Biochemist: The target is acyl-CoA thioesterase from Amycolatopsis: MEAPALQAPIRPDSSLSRRDRYPLWHDVPTRYGDLDPLGHVNNVAITRLYEEARVLFEQTLRQRHAFRPARGMLVQLNVHYLGETRYPEPVQIGTGIKRLGRASYTLAQAMYQGGRCVGVSDATVAHVPADGPGPLPDDFRSALETALLR

The starting minibinder is: GEEEEEEERDEALDKLYVELAKIQLKAAENPDEDFKEDFKEAERIQREALELDGQYTPEEIEEHVEFYLEMLRRIIEEAKKAKAAAQ

Structure prediction before any mutation:
């Protein structure tokens, strides 16, 4: 049997690529220094673009809701590459809460460029206050509830 | 119904992710300890979480488990470097 092709696997919830699922959107610039030898944004950089959008997502929530910063640990990250990402156009990244647990939450993200979905991702964050993992503060939970994935 | 099944799944996932966070915290704060059993536990937990989530093929699960274990190794390595640099 030949080696398997390197392709994005079939996802159980293909609707994560739909633009209308996401309540918040942020533009993130691409950088020349992030290009691979073929002139496309490399996969490590793609991960950083999603991370940037997660930071902007939290900042947008803080602008709209009163809550103290909730410190967390990334305990799961899944990235699916659906198309090539190019420079110098920015990407648009939608973010929404896919799962909201007692002490953790999962964000889903879709990355668009030029009106086309080039990838999807989800990231799970566990809340880790000074005393170790513990429940999400009520003010933070309430803010996350305003940005549930549609 | 579907709503009750989703809530049960979410609660189970939450508990699994809290356990992963405990392992990661140990790695970051106490990098010189023995992690052999922690790696076995992290692998089990990650696999269970990805299976419970239900949106991944067996091949994807193996890729993500290996990615997570490598991330945990890096957390330990970086914590050791930071500890050494503080002397």
């Amino acid at each position: 049997m030949e080696a398997p092709a390197l392709q994005a696997p079939i996802r159980p919830d293909s609707s994560l690529s739909r633009r209308d699922r996401y309540p918040l959107w942020h533009d993130v610039p691409t950088r020349y220094g992030d290009l691979d030898p073929l002139g496309h944004v490399n996969n490590v950089a793609i991960t950083r673009l999603y991370e940037e959008a997660r930071v902007l997502f939290e900042q947008t929530l803080r602008q709209r809701h009163a809550f103290r910063p909730a410190r967390g640990m990334l305990v799961q990250l899944n990235v699916h590459y659906l198309g090539e990402t190019r420079y110098p156009e920015p990407v648009q990244i939608g973010t929404g809460i896919k799962r909201l647990g007692r002490a953790s939450y999962t964000l889903a993200q879709a990355m668009y460029q030029g009106g086309r979905c080039v990838g999807v991702s989800d990231a799970t964050v566990a809340h880790v206050p000074a005393d170790g993992p513990g429940p999400l503060p009520d003010d933070f939970r309430s803010a996350l509830e305003t940005a549930l994935l549609r | 119904g579907e709503e009750e099944e989703e809530e049960e799944r979410d609660e189970a996932l939450d508990k699994l992710y809290v356990e992963l966070a405990k392992i990661q915290l140990k790695a970051a704060e106490n990098p010189d300890e023995d992690f052999k059993e922690d790696f076995k536990e992290a692998e089990r937990i990650q696999r269970e979480a990805l299976e419970l989530d239900g949106q991944y093929t067996p091949e994807e699960i193996e890729e993500h488990v290996e990615f997570y274990l490598e991330m945990l190794r890096r957390i330990i390595e970086e914590a050791k470097k930071a500890k050494a640099a503080a002397q």

Structural biologist: All structures and changes in binding here are computed predictions, not measurements.

Biochemist: What happens with D14W and A21L, in the binder's first helix? D14 hydrogen-bonds to the target's S104 side chain and the backbone of R102 to S104, while A21 rests against target P133.

Structural biologist: The mutant ranks far worse, with no reliable placement on the target. Tryptophan cannot reproduce aspartate's hydrogen bonds, and leucine may be too large, so either could be responsible.

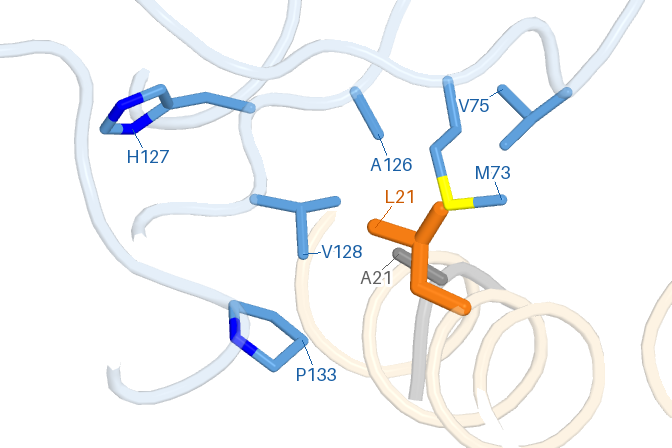
A21L near target M73, A126, V128 and P133, with the old side chain gray, the new one orange and target residues blue. Only one of the repeated predictions is pictured each time, with dashes for its possible hydrogen bonds; some don't hold up in repeat predictions, and the text doesn't count them.

Biochemist: What about D14G with L20F? Binder L20 lies against target V75.

Structural biologist: Predicted binding is weaker. F20 still meets V75, but G14 only grazes target S104 and the binder moves. Losing the aspartate's hydrogen bonds is a plausible cause.

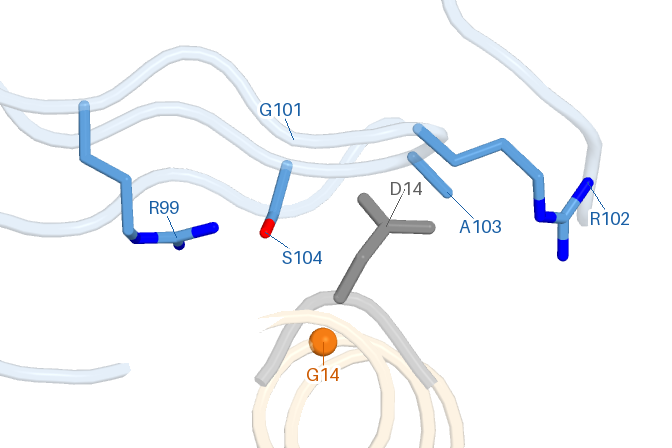
D14G beside target G101, R102, A103 and S104.

Biochemist: And L20R with A21K, where the binder touches target V75 and P133?

Structural biologist: That pair is predicted to be very harmful, leaving no trustworthy docking. Long, charged side chains probably suit this nonpolar patch poorly.

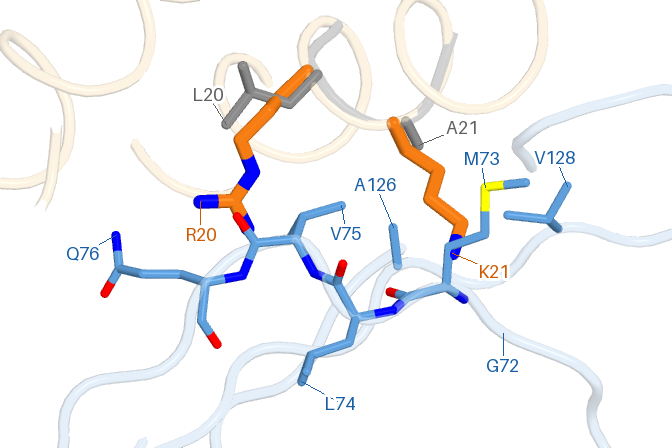
A21K and L20R, overlaid on the earlier design's pose, near target M73, V75 and V128.

Biochemist: Next come D14I and Y17F. Binder Y17 contacts target V75, R99 and T124 and hydrogen-bonds to Q76.

Structural biologist: This ranks far worse, and its position on the target is uncertain. Both mutations remove hydrogen-bonding groups, which may matter more than the nonpolar surface they offer.

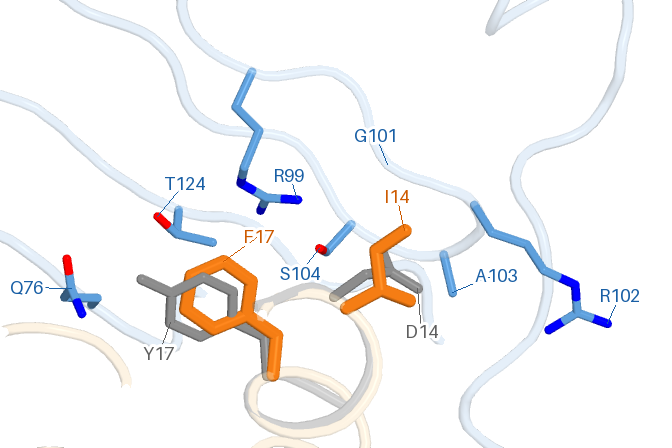
D14I and Y17F, overlaid on the earlier design's pose, near target Q76, R99 and S104.

Biochemist: How about D10N and K22A? These first-helix residues lean on target R99 and P133, respectively.

Structural biologist: Predicted binding is stronger, making this the incumbent, the design to beat. N10 hydrogen-bonds to target R99 and the L100 backbone, while A22 only brushes P133. Asparagine's amide can donate a hydrogen bond where aspartate cannot, which may help, though the mutations aren't separated.

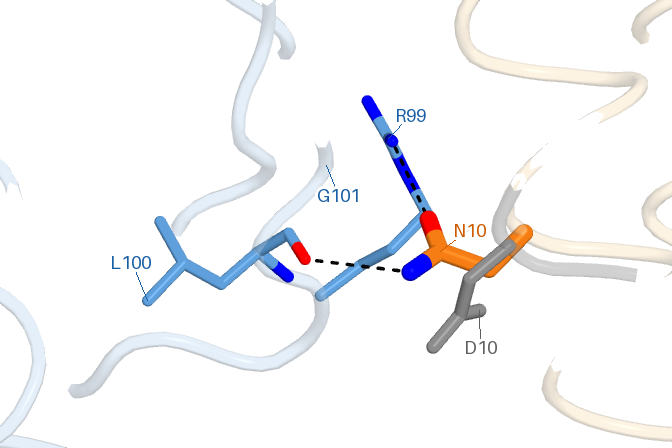
D10N beside target R99, L100 and G101.

Biochemist: Then Y56L and M71K? Binder Y56, in a loop, touches target N78 and hydrogen-bonds to D122. M71, in the third helix, skims target L74.

Structural biologist: They are predicted to be helpful, and both carry forward. L56 makes only faint contact, but K71 hydrogen-bonds to the target's L74 backbone. Lysine's amine may satisfy an exposed strand carbonyl, though the gain belongs to the pair.

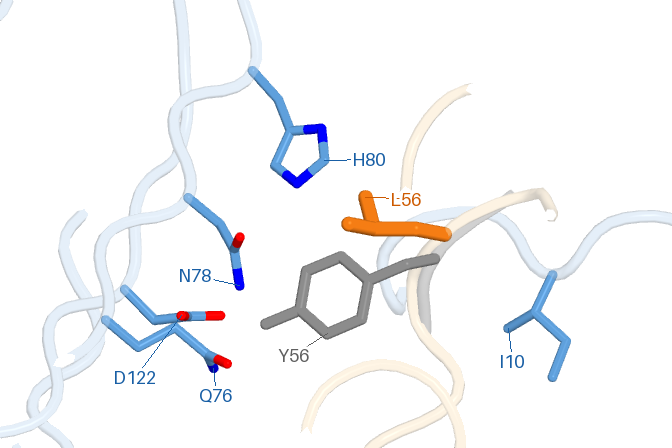
Y56L near target I10, N78, H80 and D122.

Biochemist: What of A22I and Q46H? Binder A22 now sits against target P133, and Q46, in the second helix, lightly touches target V75 and Q76.

Structural biologist: The mutant ranks worse. The new residues keep much the same contacts, while binder A21 leaves P133. That offers little explanation.

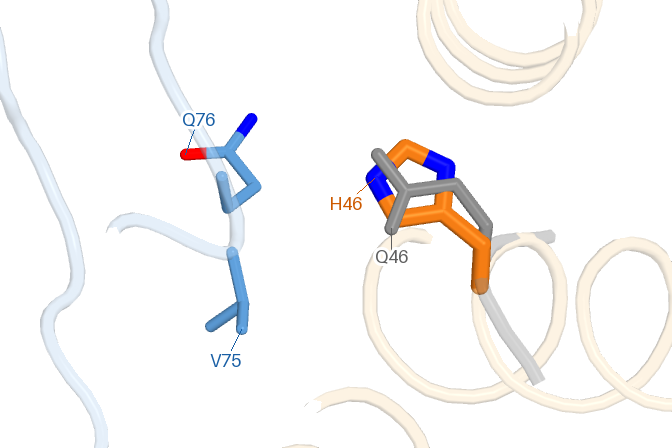
Q46H beside target V75 and Q76.

Biochemist: Suppose A21Y joins Q55F. Binder A21 meets target P133, and loop residue Q55 meets target P12.

Structural biologist: Predicted binding is much weaker. Y21 reaches target M73, A126 and V128, and F55 reaches L16, N78 and H80, but binder A22 and L25 lose their contacts. The tyrosine may prop its helix away from the target.

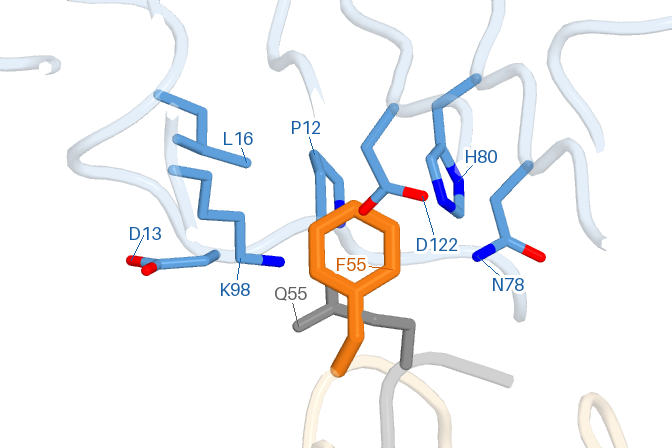
Q55F near target P12, L16, N78 and H80.

Biochemist: And H64M with Y68W, in the third helix? H64 hydrogen-bonds to target N78, and Y68 grazes target V75.

Structural biologist: They are predicted to be harmless but no help, so the incumbent stays. M64 meets target P4 and W68 covers target L74 to L77, while the hydrogen bonds from binder positions 64 and 71 disappear. Gains and losses may cancel.

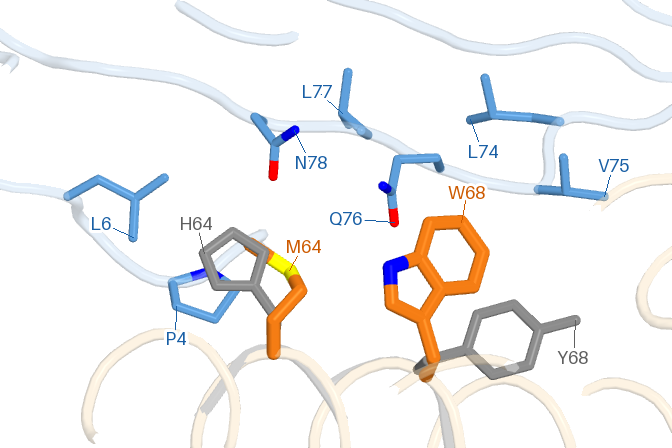
Y68W and H64M near target P4, L74, V75 and N78.

Biochemist: What about A49T and Q55D? A49, in the second helix, is just within reach of target Q76, and Q55 rests on target P12.

Structural biologist: The ranking is about the same, and neither is kept. T49 hydrogen-bonds to Q76, while D55 gives up P12 and only brushes target I10, perhaps an even trade.

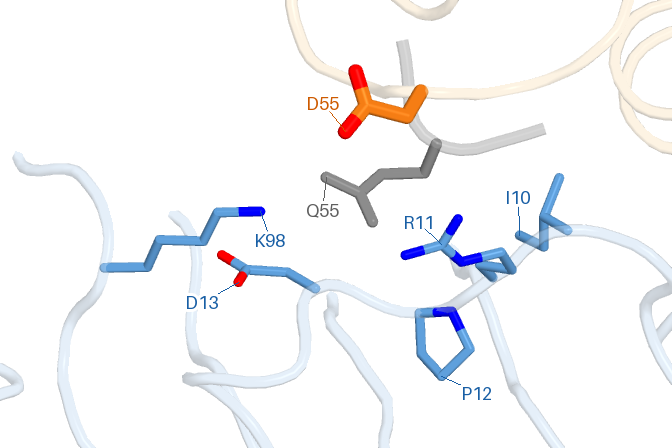
Q55D near target I10, R11 and P12.

Biochemist: How do A22V and Q24N fare? Binder A22 touches target P133, and Q24 hydrogen-bonds to the target's L74 backbone.

Structural biologist: They are predicted to be harmful. V22 and N24 keep those contacts, but binder A21 loses target P133 and L25 loses target V128. The shorter amide may pull the helix out of position to hold its bond.

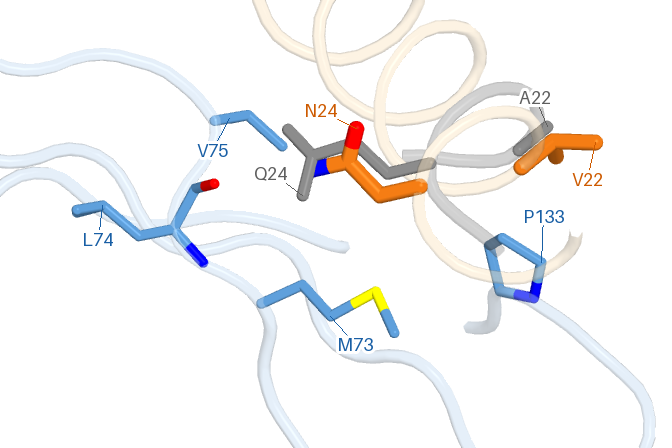
Q24N and A22V near target M73, L74 and P133.

Biochemist: And A22W with L25V? Alongside A22's contact with target P133, binder L25 lies on target M73 and V128.

Structural biologist: This ranks better and becomes the incumbent. W22 spreads over target V128, P129, G132 and P133, while V25 retains leucine's partners. The broad ring probably suits this proline-rich loop, and valine may make room for it.

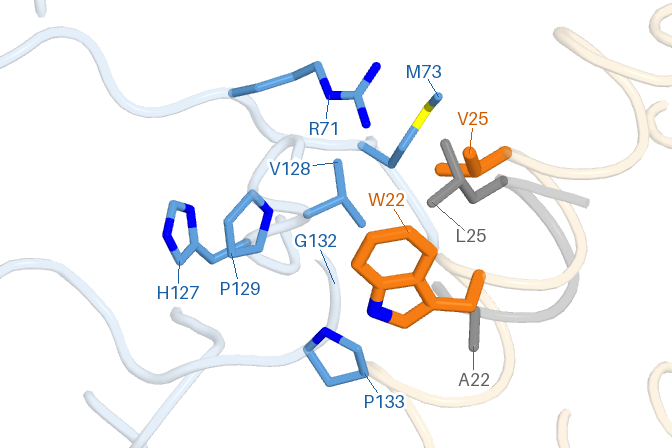
A22W and L25V near target M73, V128, P129 and P133.

Biochemist: What if W22A replaces that ring, and Q24N shortens the binder residue bonded to target L74?

Structural biologist: Predicted binding is far weaker. A22 scarcely reaches target P133, N24 touches target M73 but loses the backbone bond, and binder L20 and V25 lose contacts too. Both the ring and glutamine's reach may matter.

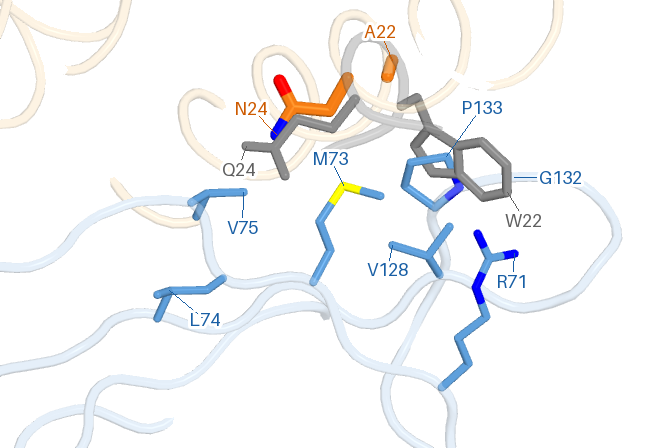
W22A and Q24N near target M73, L74, V128 and P133.

Biochemist: Next are V25A and D53H. Binder V25 contacts target M73 and V128. D53, in the second helix, hydrogen-bonds to target Q76 but lies near the similarly charged D122.

Structural biologist: The mutant ranks much worse. A25 hardly reaches M73, H53 has no lasting contact, and the binder repositions, losing its Q24 hydrogen bond. Any relief from charge repulsion seems outweighed by lost interactions.

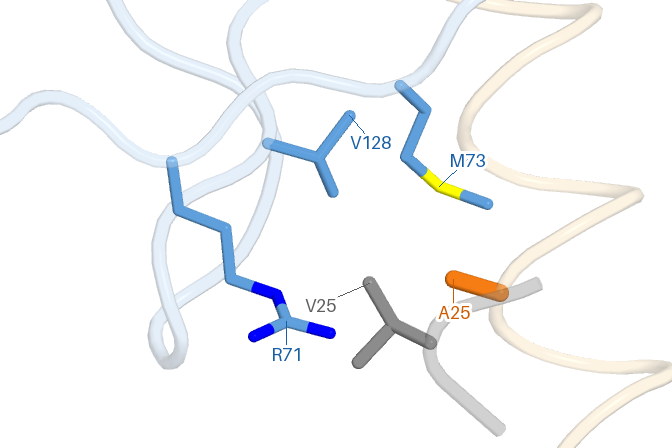
V25A near target R71, M73 and V128.

Biochemist: What about Q55R and Y68G? Binder Q55 now touches target N78 and hydrogen-bonds to H80 and D122, while Y68 skims target V75.

Structural biologist: The pair is predicted to be harmful. R55 forms a salt bridge with D122 but approaches the target's positive K98, and G68 makes no stable contact. Binder Y17, Q24 and Q46 lose hydrogen bonds. Repulsion, or a third helix loosened by glycine, could be responsible.

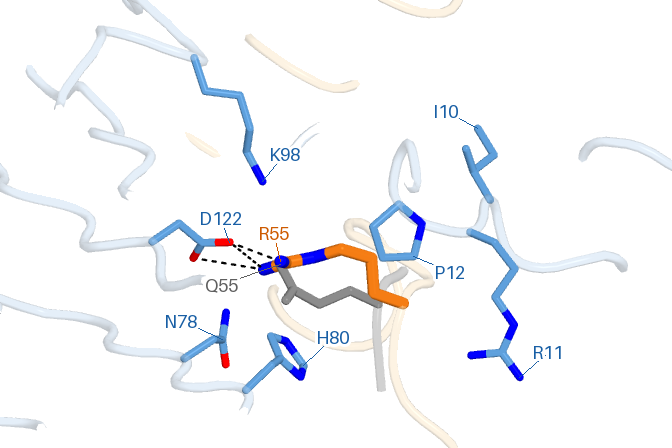
Q55R near target P12, K98 and D122.

Biochemist: And E5G with N10P? Binder E5 has no persistent contact, while N10 bonds to target R99 and L100.

Structural biologist: Predicted binding is much weaker. G5 remains uninvolved, and P10 only grazes R99. The amide's hydrogen bonds are gone, and both glycine and proline may destabilize the first helix.

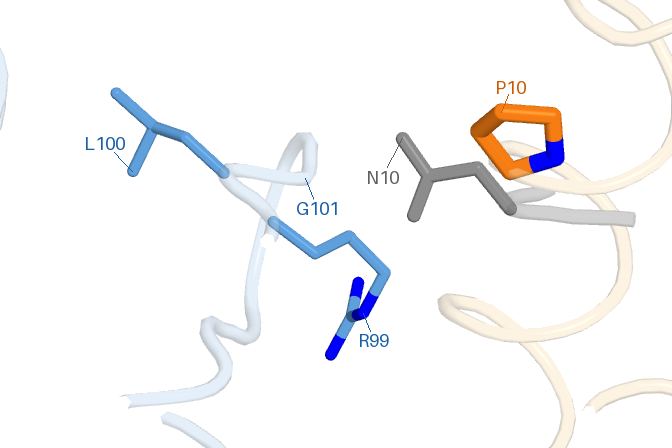
N10P beside target R99, L100 and G101.

Biochemist: How about L20K and A21L? Binder L20 meets target V75, and A21 now nestles against target M73.

Structural biologist: That ranks far worse, with no dependable binding arrangement. Charge against valine and crowding at position 21 are both plausible causes.

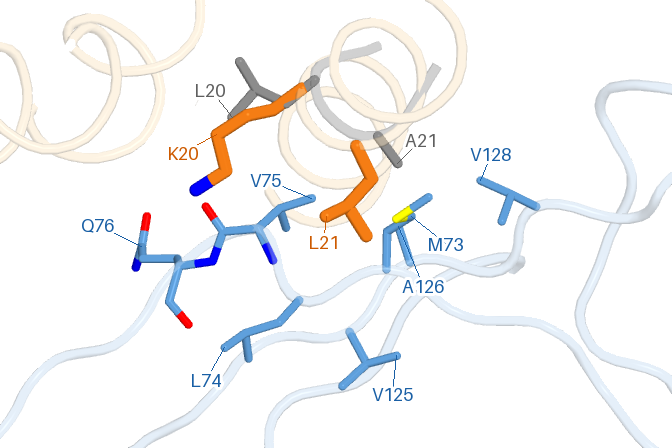
A21L and L20K, overlaid on the earlier design's pose, near target M73, V75 and A126.

Biochemist: And E2W with A21L? Binder E2 makes no regular contact, while A21 touches target M73.

Structural biologist: They are predicted to be very harmful. W2 stays clear of the target. L21 adds contacts with target A126, V128 and P133, but binder W22 loses V128 and P129. Every mutant enlarging position 21 ranks far worse, suggesting little room there, though each carries a second mutation.

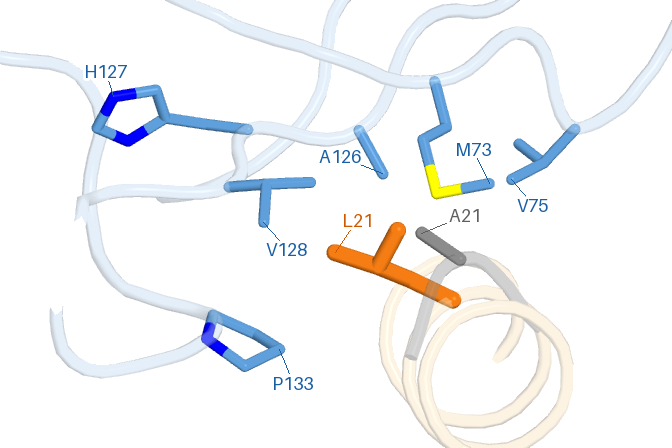
A21L near target M73, A126, V128 and P133.

Biochemist: Which design is best overall?

Structural biologist: The one carrying D10N, K22W, L25V, Y56L and M71K. It ranks far better than the start, and its interface is confidently predicted: GEEEEEEERNEALDKLYVELAWIQVKAAENPDEDFKEDFKEAERIQREALELDGQLTPEEIEEHVEFYLEKLRRIIEEAKKAKAAAQ

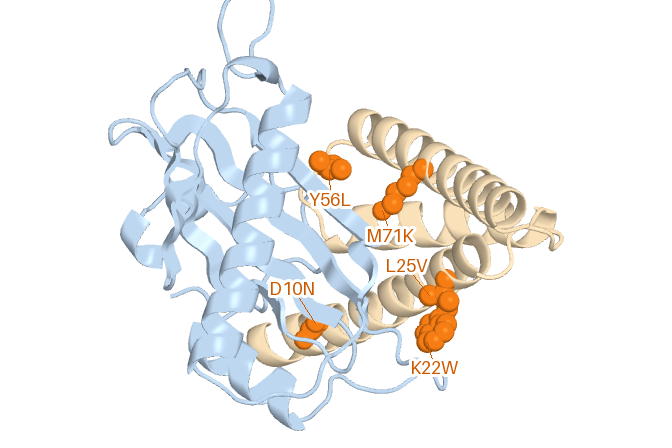
The final complex, with the target pale blue, the binder pale orange and side chains differing from the start as orange spheres.

Biochemist: So what does this target want from a binder?

Structural biologist: The predictions favor a first helix with polar anchors and a closely fitted nonpolar face. Binder N10 and D14 hydrogen-bond along target R99 to S104, Y17 bonds to target Q76, and Q24 reaches the target's L74 backbone. Binder L20, a small A21, a broad W22 and a medium-sized V25 cover target V75, M73 and the V128 to P133 loop. In support, binder Q46 and D53 bond to target Q76, Q55 to target H80 and D122, and K71 to the L74 backbone.

The predictions disfavor replacing D14, adding bulk at binder position 21 or positive charge at 20, shortening Q24, and putting proline or glycine in the helices. Since the mutations come in pairs, these preferences remain inferences. Extra contacts appear to be of little use when they displace existing ones.